# Fitting a minibinder to a hemerythrin domain

The target is a hemerythrin domain-containing protein from Gammaproteobacteria. Its site is mostly helical, a nonpolar patch bordered by polar and charged side chains. Every structure and every change in binding described here is computed, and none is confirmed by experiment.

Target sequence: MSETLYDALRESHEIQRSLFRKLLRTQPGTRARLDLFTQTRHEMAAHEAAEERFLYVPMLMDDMGLWSSRHALHEHHQIDELVEDLQSIDGHDEAWIETARQLSHKVHHHLREEEKKFFQVSGKILSDAQKVSLAAQYRKDYARMHRSFAAS

Starting binder, 94 residues: MKPIEEEFREEFEKLMEKHKSGEVDVGEASEEFIEIFLKLKKKEKKSEKERLRKAFVEAFIELVDLLAERAGEDEDELGSSLLRKLIKRMEKEQ

Predicted starting complex, target first:
């Protein structure tokens, strides 16, 4: 049985949910907060970049996929802005946890929309063969991004 | 008659050479890439959709990697920006 693109994407979604649960439980100014935020950023960046390339690029080729692709990319940008905001806040600052909660809320909303709406639209557009081949390409790029982060 | 994905690949390779030679900058290359895609999408047949999609995905990645490397920009941000431009152009074509 061959892995589909949606199987691969959902795996990262579960990792992201887990990372946010842990991140929001960290104490101000601890190394754990710094390390978990770094892990969260790396997971989100690797997932987001590979998802845009291997879900949304092929999806937007069909008129039916345009609205979903535009919406998803807009949310990716909003998430990126919140990540940047959170990076600029000292981990000791009381504002840190409030911004982290906003980021978590936005990401959870985004992941649910993808799983409930955008994957369904994509499923009408992509062939069964493409769902499998794009999964392999997603996995390769996702792994490359994580290796890059590990080497820095 | 040339398969649509080969026609796309040929146009794309000419564009890559224009950028490598300095004839077009990042913004101009991005716009020309979009024009090449829209031209071919307009004339594609139903039987060609999957092949053009595959060729487009491959070319998109190659272009973004090259432009980001040469401009010293984050390839993810450049890729997202190009995608948003393309979506806007496709919506206008509707």
């Amino acid at each position: 049985m061959s892995e589909t693109l949606y199987d691969a994407l959902r795996e990262s979604h579960e990792i992201q949910r887990s990372l946010f649960r842990k991140l929001l439980r960290t104490q101000p100014g601890t190394r754990a907060r710094l390390d978990l935020f770094t892990q969260t950023r790396h997971e989100m960046a690797a997932h987001e970049a590979a998802e845009e390339r291997f879900l949304y690029v092929p999806m937007l080729m069909d008129d039916m996929g345009l609205w979903s692709s535009r919406h998803a990319l807009h949310e990716h940008h909003q998430i990126d802005e919140l990540v940047e905001d959170l990076q600029s806040i000292d981990g000791h600052d009381e504002a840190w946890i409030e911004t982290a909660r906003q980021l978590s809320h936005k990401v959870h909303h985004h992941l649910r929309e993808e799983e409930k709406k955008f994957f369904q639209v994509s499923g009408k557009i992509l062939s069964d063969a493409q769902k499998v081949s794009l999964a392999a390409q997603y996995r390769k790029d996702y792994a490359r991004m994580h290796r890059s982060f590990a080497a820095s | 008659m040339k398969p649509i994905e080969e026609e796309f690949r040929e146009e794309f390779e000419k564009l890559m050479e224009k950028h490598k030679s300095g004839e077009v900058d990042v913004g101009e290359a991005s716009e020309e890439f979009i024009e090449i895609f829209l031209k071919l999408k307009k004339k594609e047949k139903k039987s060609e959709k999957e092949r053009l999609r595959k060729a487009f995905v491959e070319a998109f990645i190659e272009l973004v990697d090259l432009l980001a490397e040469r401009a010293g920009e984050d390839e993810d941000e450049l890729g997202s920006s190009l995608l948003r431009k393309l979506i806007k152009r496709m919506e206008k074509e509707q």

Each trial makes substitutions in the incumbent, the best binder so far. Residues belong to the binder unless marked as the target's.

## Helices 2 and 3

Problem: Glu50, on helix 3, hydrogen-bonds to the target's Ser127 and lies against its Gln130. Is histidine in place of Glu50 a predicted improvement?

Solution: No, it is a step backward. His50 only grazes the target's Met61, and nearby Arg53 loses its hold on the target's Pro58 and Gln130. The glutamate may help organize this corner.

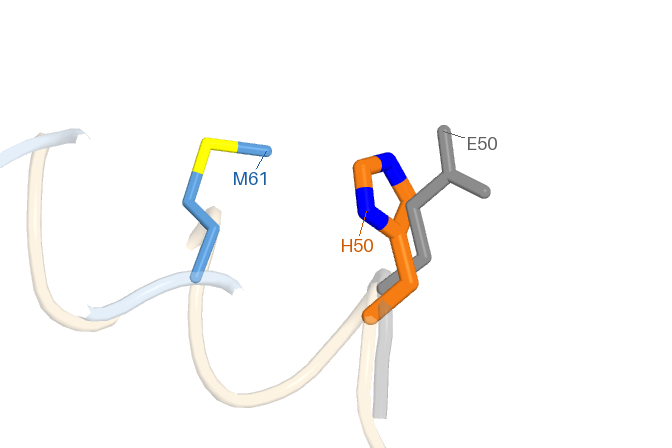
Histidine in place of Glu50 near the target's Met61, with the old binder laid onto the new pose (old side chain gray, new orange, target residues blue). Throughout, dashed lines are the polar contacts of just the one model drawn; the text goes by what most predictions agree on, which may be fewer bonds.

Problem: Phe37, on helix 2, touches the target's Met61. Arg53 hydrogen-bonds to the target's Pro58 backbone and Gln130, and rests on its Pro58, Met61 and Leu126. Are leucine in place of Phe37, phenylalanine in place of Glu50 and lysine in place of Arg53 together expected to be beneficial?

Solution: No, they are highly detrimental. Leu37 still meets the target's Met61, Phe50 its Gln130, and Lys53 its Pro58 and Met61, but positions 50 and 53 lose their hydrogen bonds. That may explain the drop, though no substitution is isolated.

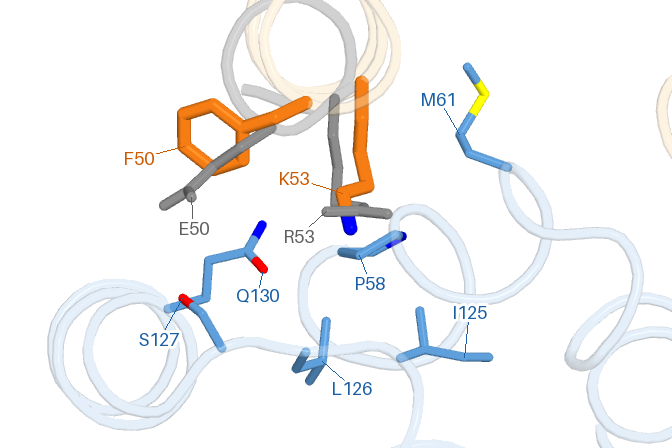
Lysine in place of Arg53 and phenylalanine in place of Glu50, near the target's Pro58, Met61, Ser127 and Gln130.

Problem: Ser30, on helix 2, has no lasting contact with the target. With methionine in place of Ser30, is predicted binding up, down or flat?

Solution: Up, and Met30 joins the incumbent. It has no lasting contact either, so the interface offers no explanation. Methionine favors helices and might steady the binder's fold.

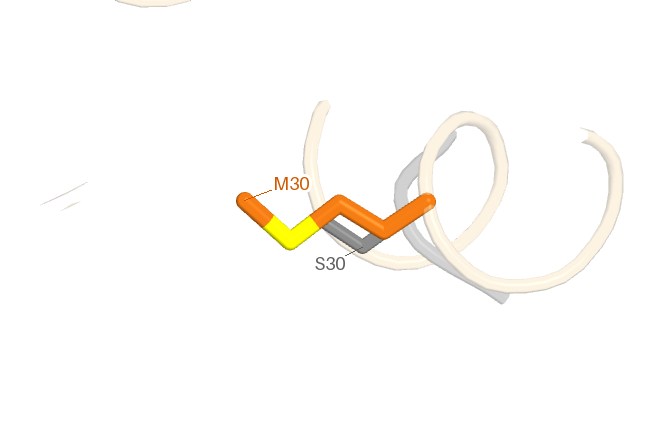
Methionine in place of Ser30, with no target residue close enough to draw.

## Along helix 4

Problem: Ile87 nestles among the target's Leu60, Leu66, Ser69 and Arg70. What does phenylalanine in place of Ile87 do to the modelled strength of the complex?

Solution: It weakens it greatly. No reliable binding arrangement emerges, so the new contacts are unknown. The ring is probably too large for this niche.

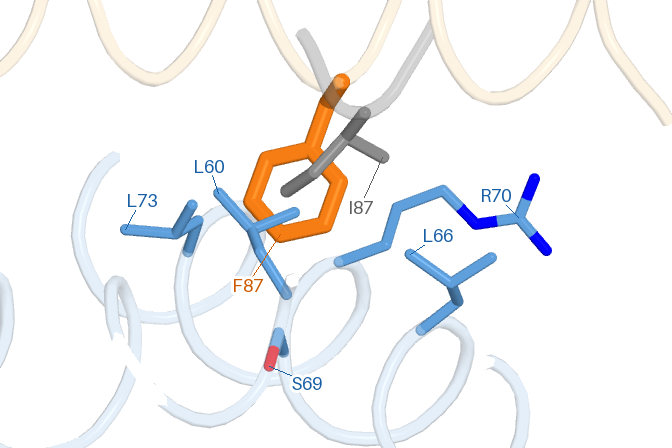
Phenylalanine in place of Ile87, with the target's Leu60, Leu66, Ser69 and Arg70.

Problem: Ser80 hydrogen-bonds to the target's Glu52, Leu83 sits on its Val57 and Leu73, and Glu91 touches its Leu66 and forms a salt bridge with its Arg70. Is affinity predicted to rise or fall with proline in place of Ser80, isoleucine in place of Leu83 and glutamine in place of Glu91?

Solution: It falls steeply, and the binder shifts. Pro80 and Ile83 only skim the target, while Gln91 trades the salt bridge for a hydrogen bond to the target's Leu66 backbone. Proline may distort the helix, but any of these substitutions could contribute.

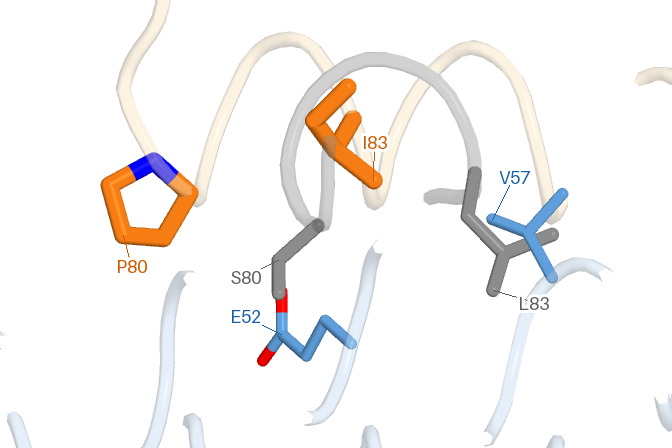
Isoleucine in place of Leu83 and proline in place of Ser80, near the target's Glu52 and Val57, with the old binder laid onto the new pose.

Problem: Arg84 lies against the target's Leu73 and hydrogen-bonds to its backbone. Is histidine in place of Arg84 predicted to improve on the incumbent?

Solution: No, it is a setback. His84 scarcely reaches that leucine, and is probably too short to make the hydrogen bond.

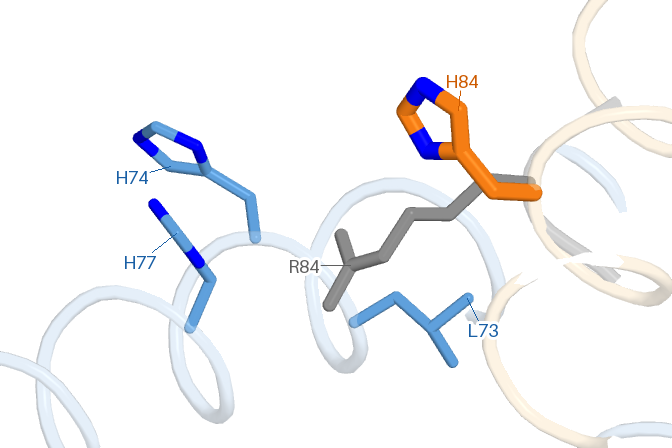
Histidine in place of Arg84, beside the target's Leu73, His74 and His77.

## Around the target's Pro58 and Gln130

Problem: Glu50 still meets the target's Ser127 and Gln130. Can glutamine in place of Glu50 be expected to benefit binding?

Solution: No, it is very harmful. Gln50 hydrogen-bonds to the target's Gln130 and lets go of its Ser127. Glutamine is nearly glutamate's shape but neutral, which suggests that the negative charge matters.

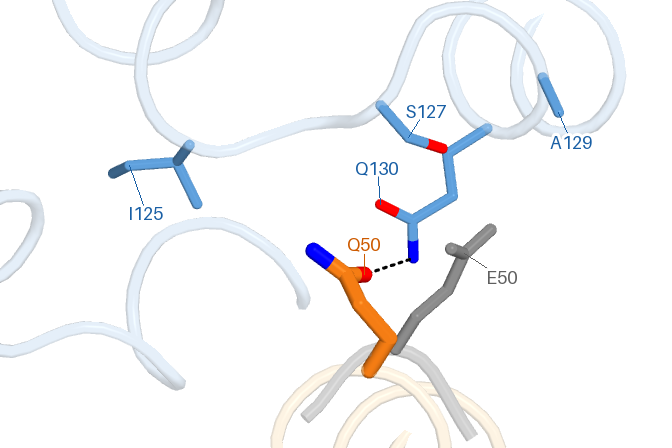
Glutamine in place of Glu50, near the target's Ser127 and Gln130.

Problem: Arg53 engages the target's Pro58, Met61 and Gln130, Arg84 its Leu73, and the terminal Gln94 its Leu66. Is computed binding up, down or flat with phenylalanine in place of Arg53, histidine in place of Arg84 and tyrosine in place of Gln94?

Solution: Far down. Phe53 covers the target's Pro58, Met61, Leu126 and Gln130 but cannot donate arginine's hydrogen bonds. His84 again barely reaches the target, and Tyr94 leans on the target's Asp63. Since His84 is unfavorable alone, the ring at 53 cannot take all the blame.

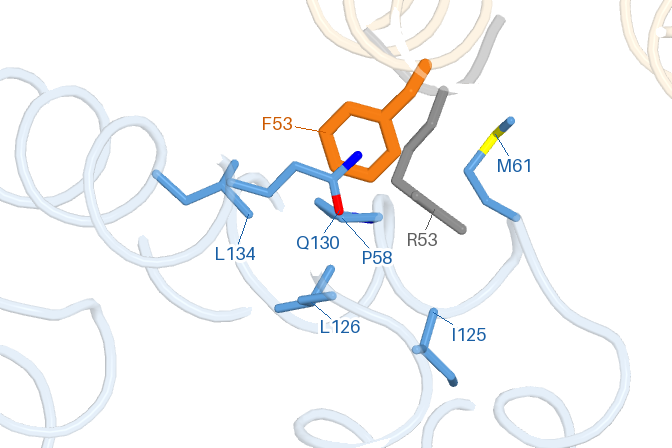
Phenylalanine in place of Arg53, among the target's Pro58, Met61, Leu126 and Gln130.

Problem: Arg53 donates hydrogen bonds to the target's Pro58 backbone and Gln130. What does lysine in place of Arg53, on its own, do to the predicted strength of the complex?

Solution: It weakens it severely. Lys53 keeps only the target's Met61, and Glu50 loses its partners too. The charge is unchanged, so arginine's reach and broad, hydrogen-bonding guanidinium group seem to be what counts.

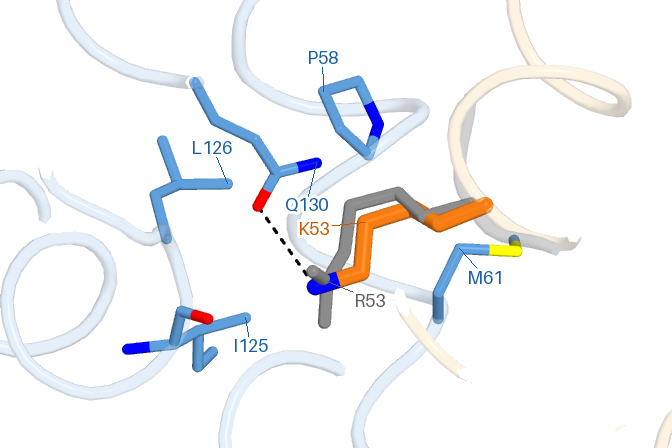
Lysine in place of Arg53, near the target's Pro58, Met61 and Gln130.

## The nonpolar face of helix 4

Problem: Leu83 rests on the target's Val57 and Leu73. Does histidine in place of Leu83 gain or lose predicted affinity?

Solution: It loses a great deal, and the model finds no trustworthy placement for the binder. A polar ring probably suits these greasy neighbors poorly.

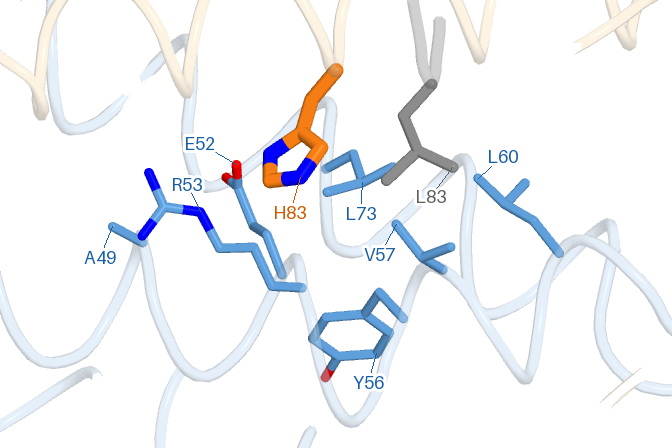
Histidine in place of Leu83, with the target's Glu52, Val57, Leu60 and Leu73.

Problem: Met90 lies across the target's Leu60 and Leu66. Is tryptophan in place of Met90 a modelled improvement?

Solution: No, it is a step back. Trp90 touches only the target's Leu66, while Phe37 picks up its Leu60. The bulky, rigid ring may fit less easily than a flexible chain.

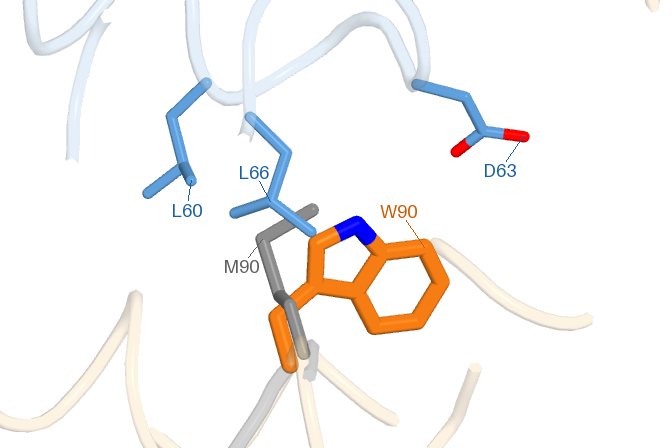
Tryptophan in place of Met90, beside the target's Leu60, Asp63 and Leu66.

Problem: Leu83 contacts the target's Val57 and Leu73, with its acidic Glu52 nearby. Is arginine in place of Leu83 predicted to be beneficial?

Solution: No, it is strongly detrimental, and again the binder's placement is uncertain. Burying a charge is likely costly. Like histidine's result, this points to a nonpolar position.

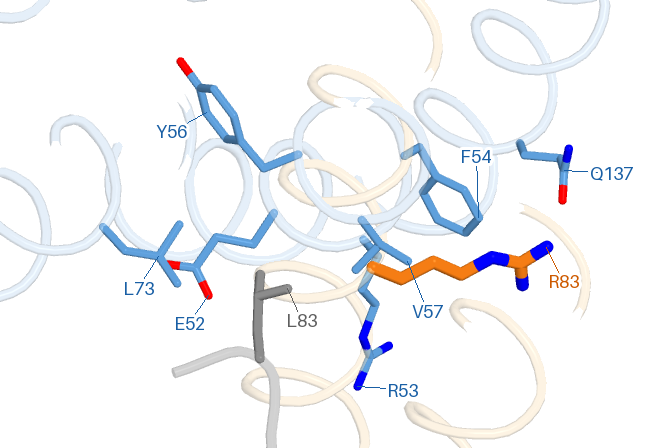
Arginine in place of Leu83, laid onto the earlier design's pose, near the target's Glu52, Val57 and Leu73.

## The polar rim

Problem: Lys54, on helix 3, just brushes the target's Gln130. Up, down or flat: where does predicted binding go with aspartate in place of Lys54?

Solution: Up, and Asp54 is carried forward. It hydrogen-bonds to the target's Gln130, which also gains a backbone hydrogen bond with Glu50. A short acceptor seems to suit that amide better than a long, mobile lysine.

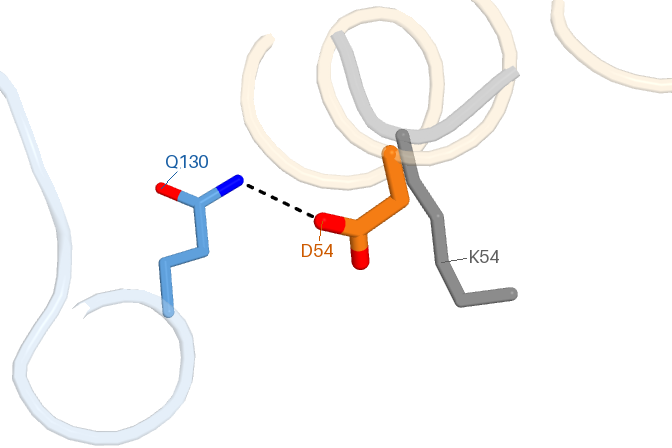
Aspartate in place of Lys54, beside the target's Gln130.

Problem: Glu50 hydrogen-bonds with the target's Ser127 and Gln130, Glu58 has no persistent partner, and Ser80 hydrogen-bonds to the target's Glu52. What do aspartate in place of Glu50, glutamine in place of Glu58 and arginine in place of Ser80 do to the complex's computed strength?

Solution: They strengthen it, and all enter the incumbent. Asp50 keeps the target's Gln130 but releases its Ser127. Gln58 hydrogen-bonds to the target's Gln137, and Arg80 forms salt bridges with its Glu48, Glu52 and Asp80. A positive charge in that acidic cluster is a plausible help, but the credit cannot be divided.

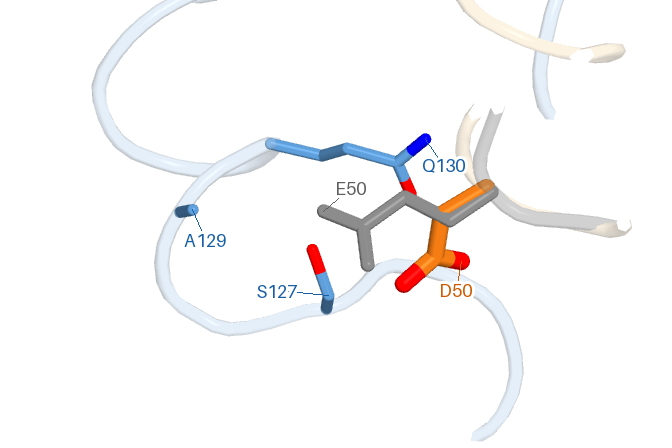
Aspartate in place of Glu50, near the target's Ser127, Ala129 and Gln130.

## The flanks of helices 3 and 4

Problem: Asp65, on helix 3, makes no sustained contact with the target. Does methionine in place of Asp65 gain or lose modelled affinity?

Solution: Neither; affinity is about the same, and Asp65 stays. Met65 also stands clear of the target, which probably explains the indifference.

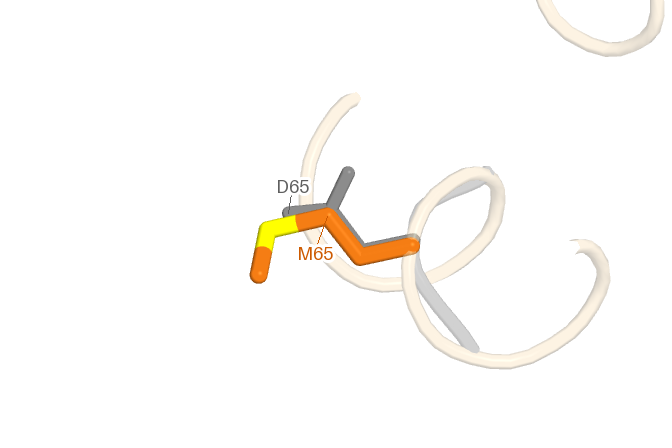
Methionine in place of Asp65, with no target residue near enough to draw.

Problem: Ile61, on helix 3, leans on the target's Phe54. Is threonine in place of Ile61 a predicted improvement?

Solution: No, it is on par, and Ile61 remains. Thr61 only grazes the target's Arg53 and Phe54, and Gln58 loses its hydrogen bond. Val64 and Glu75 now lie against the target's Arg53, perhaps compensating.

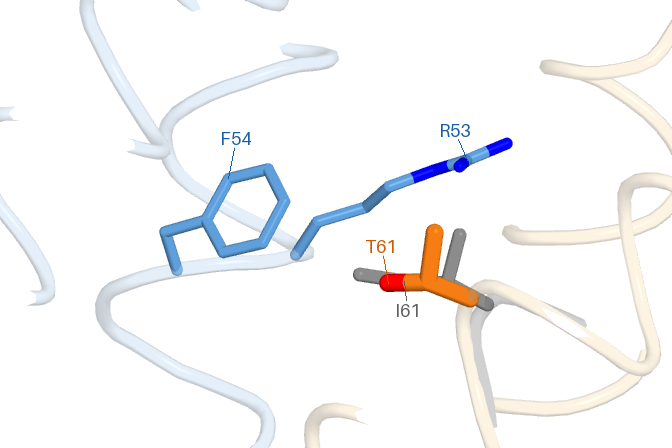
Threonine in place of Ile61, near the target's Arg53 and Phe54.

Problem: Asp50 rests on the target's Gln130 and shares a backbone hydrogen bond with it. Is serine in place of Asp50 expected to help binding?

Solution: No, it is detrimental. Ser50 keeps that bond and adds a side-chain hydrogen bond to the same glutamine, so hydrogen bonding does not explain the loss. As with histidine and glutamine here, the missing negative charge is the likelier cause.

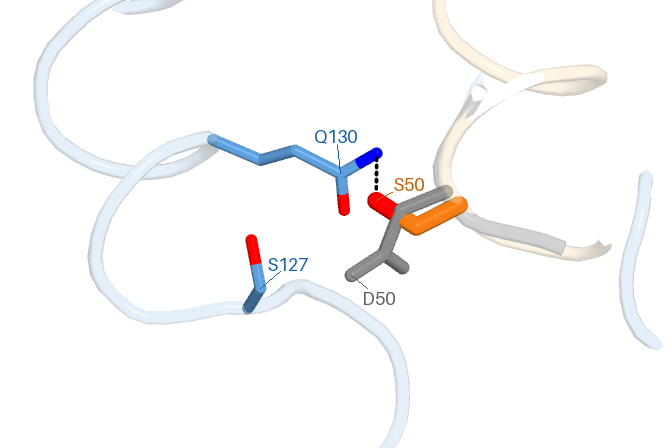
Serine in place of Asp50, beside the target's Ser127 and Gln130.

Problem: Met90 now spans the target's Leu60, Met61 and Leu66. Is predicted binding up, down or flat with leucine in place of Met90?

Solution: Flat, so Met90 stays. Leu90 touches only the target's Leu66, just as tryptophan does. Tryptophan's penalty therefore seems to come from bulk rather than lost contacts.

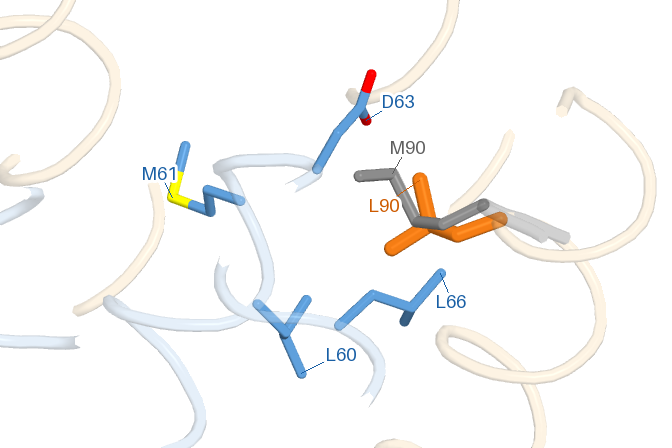
Leucine in place of Met90, near the target's Leu60, Met61 and Leu66.

## The whole interface

The best design carries Met30, Asp50, Asp54, Gln58 and Arg80. It is predicted to bind far better than the starting binder, with a confidently modelled interface.

Final binder: MKPIEEEFREEFEKLMEKHKSGEVDVGEAMEEFIEIFLKLKKKEKKSEKDRLRDAFVQAFIELVDLLAERAGEDEDELGRSLLRKLIKRMEKEQ

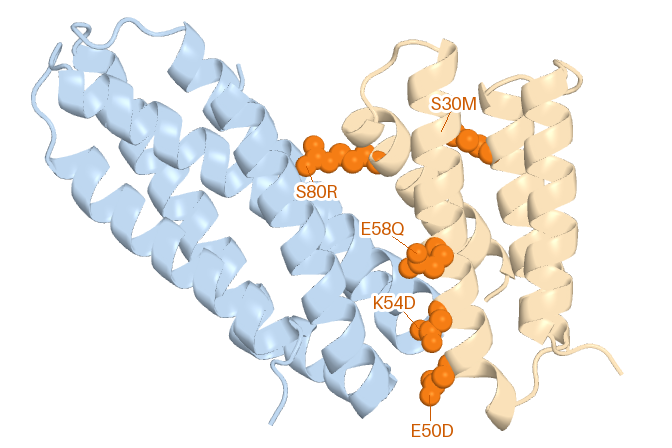
The final complex, with the target pale blue, the binder pale orange and side chains that differ from the start as orange spheres.

The predictions favor a nonpolar center with closely fitting side chains. Leu83 and Ile87 cover the target's Val57, Leu60 and Leu73, and methionine or leucine serves at position 90. Phe56, Val57 and Phe60 complete the center, though no trial tests them.

At the rim, the predictions favor arginine at 53 for the target's Pro58 backbone and Gln130, acidic residues at 50 and 54 beside that glutamine, and arginine over histidine at 84. Arg80, facing the target's acidic cluster, and Gln58 are supported only as part of a joint change. Met30 is favored without lasting contact, while positions 61 and 65 tolerate the substitutions tried.

The predictions argue against polar or charged side chains at 83, large rings at 87 and 90, neutral residues at 50, and treating lysine as a stand-in for Arg53.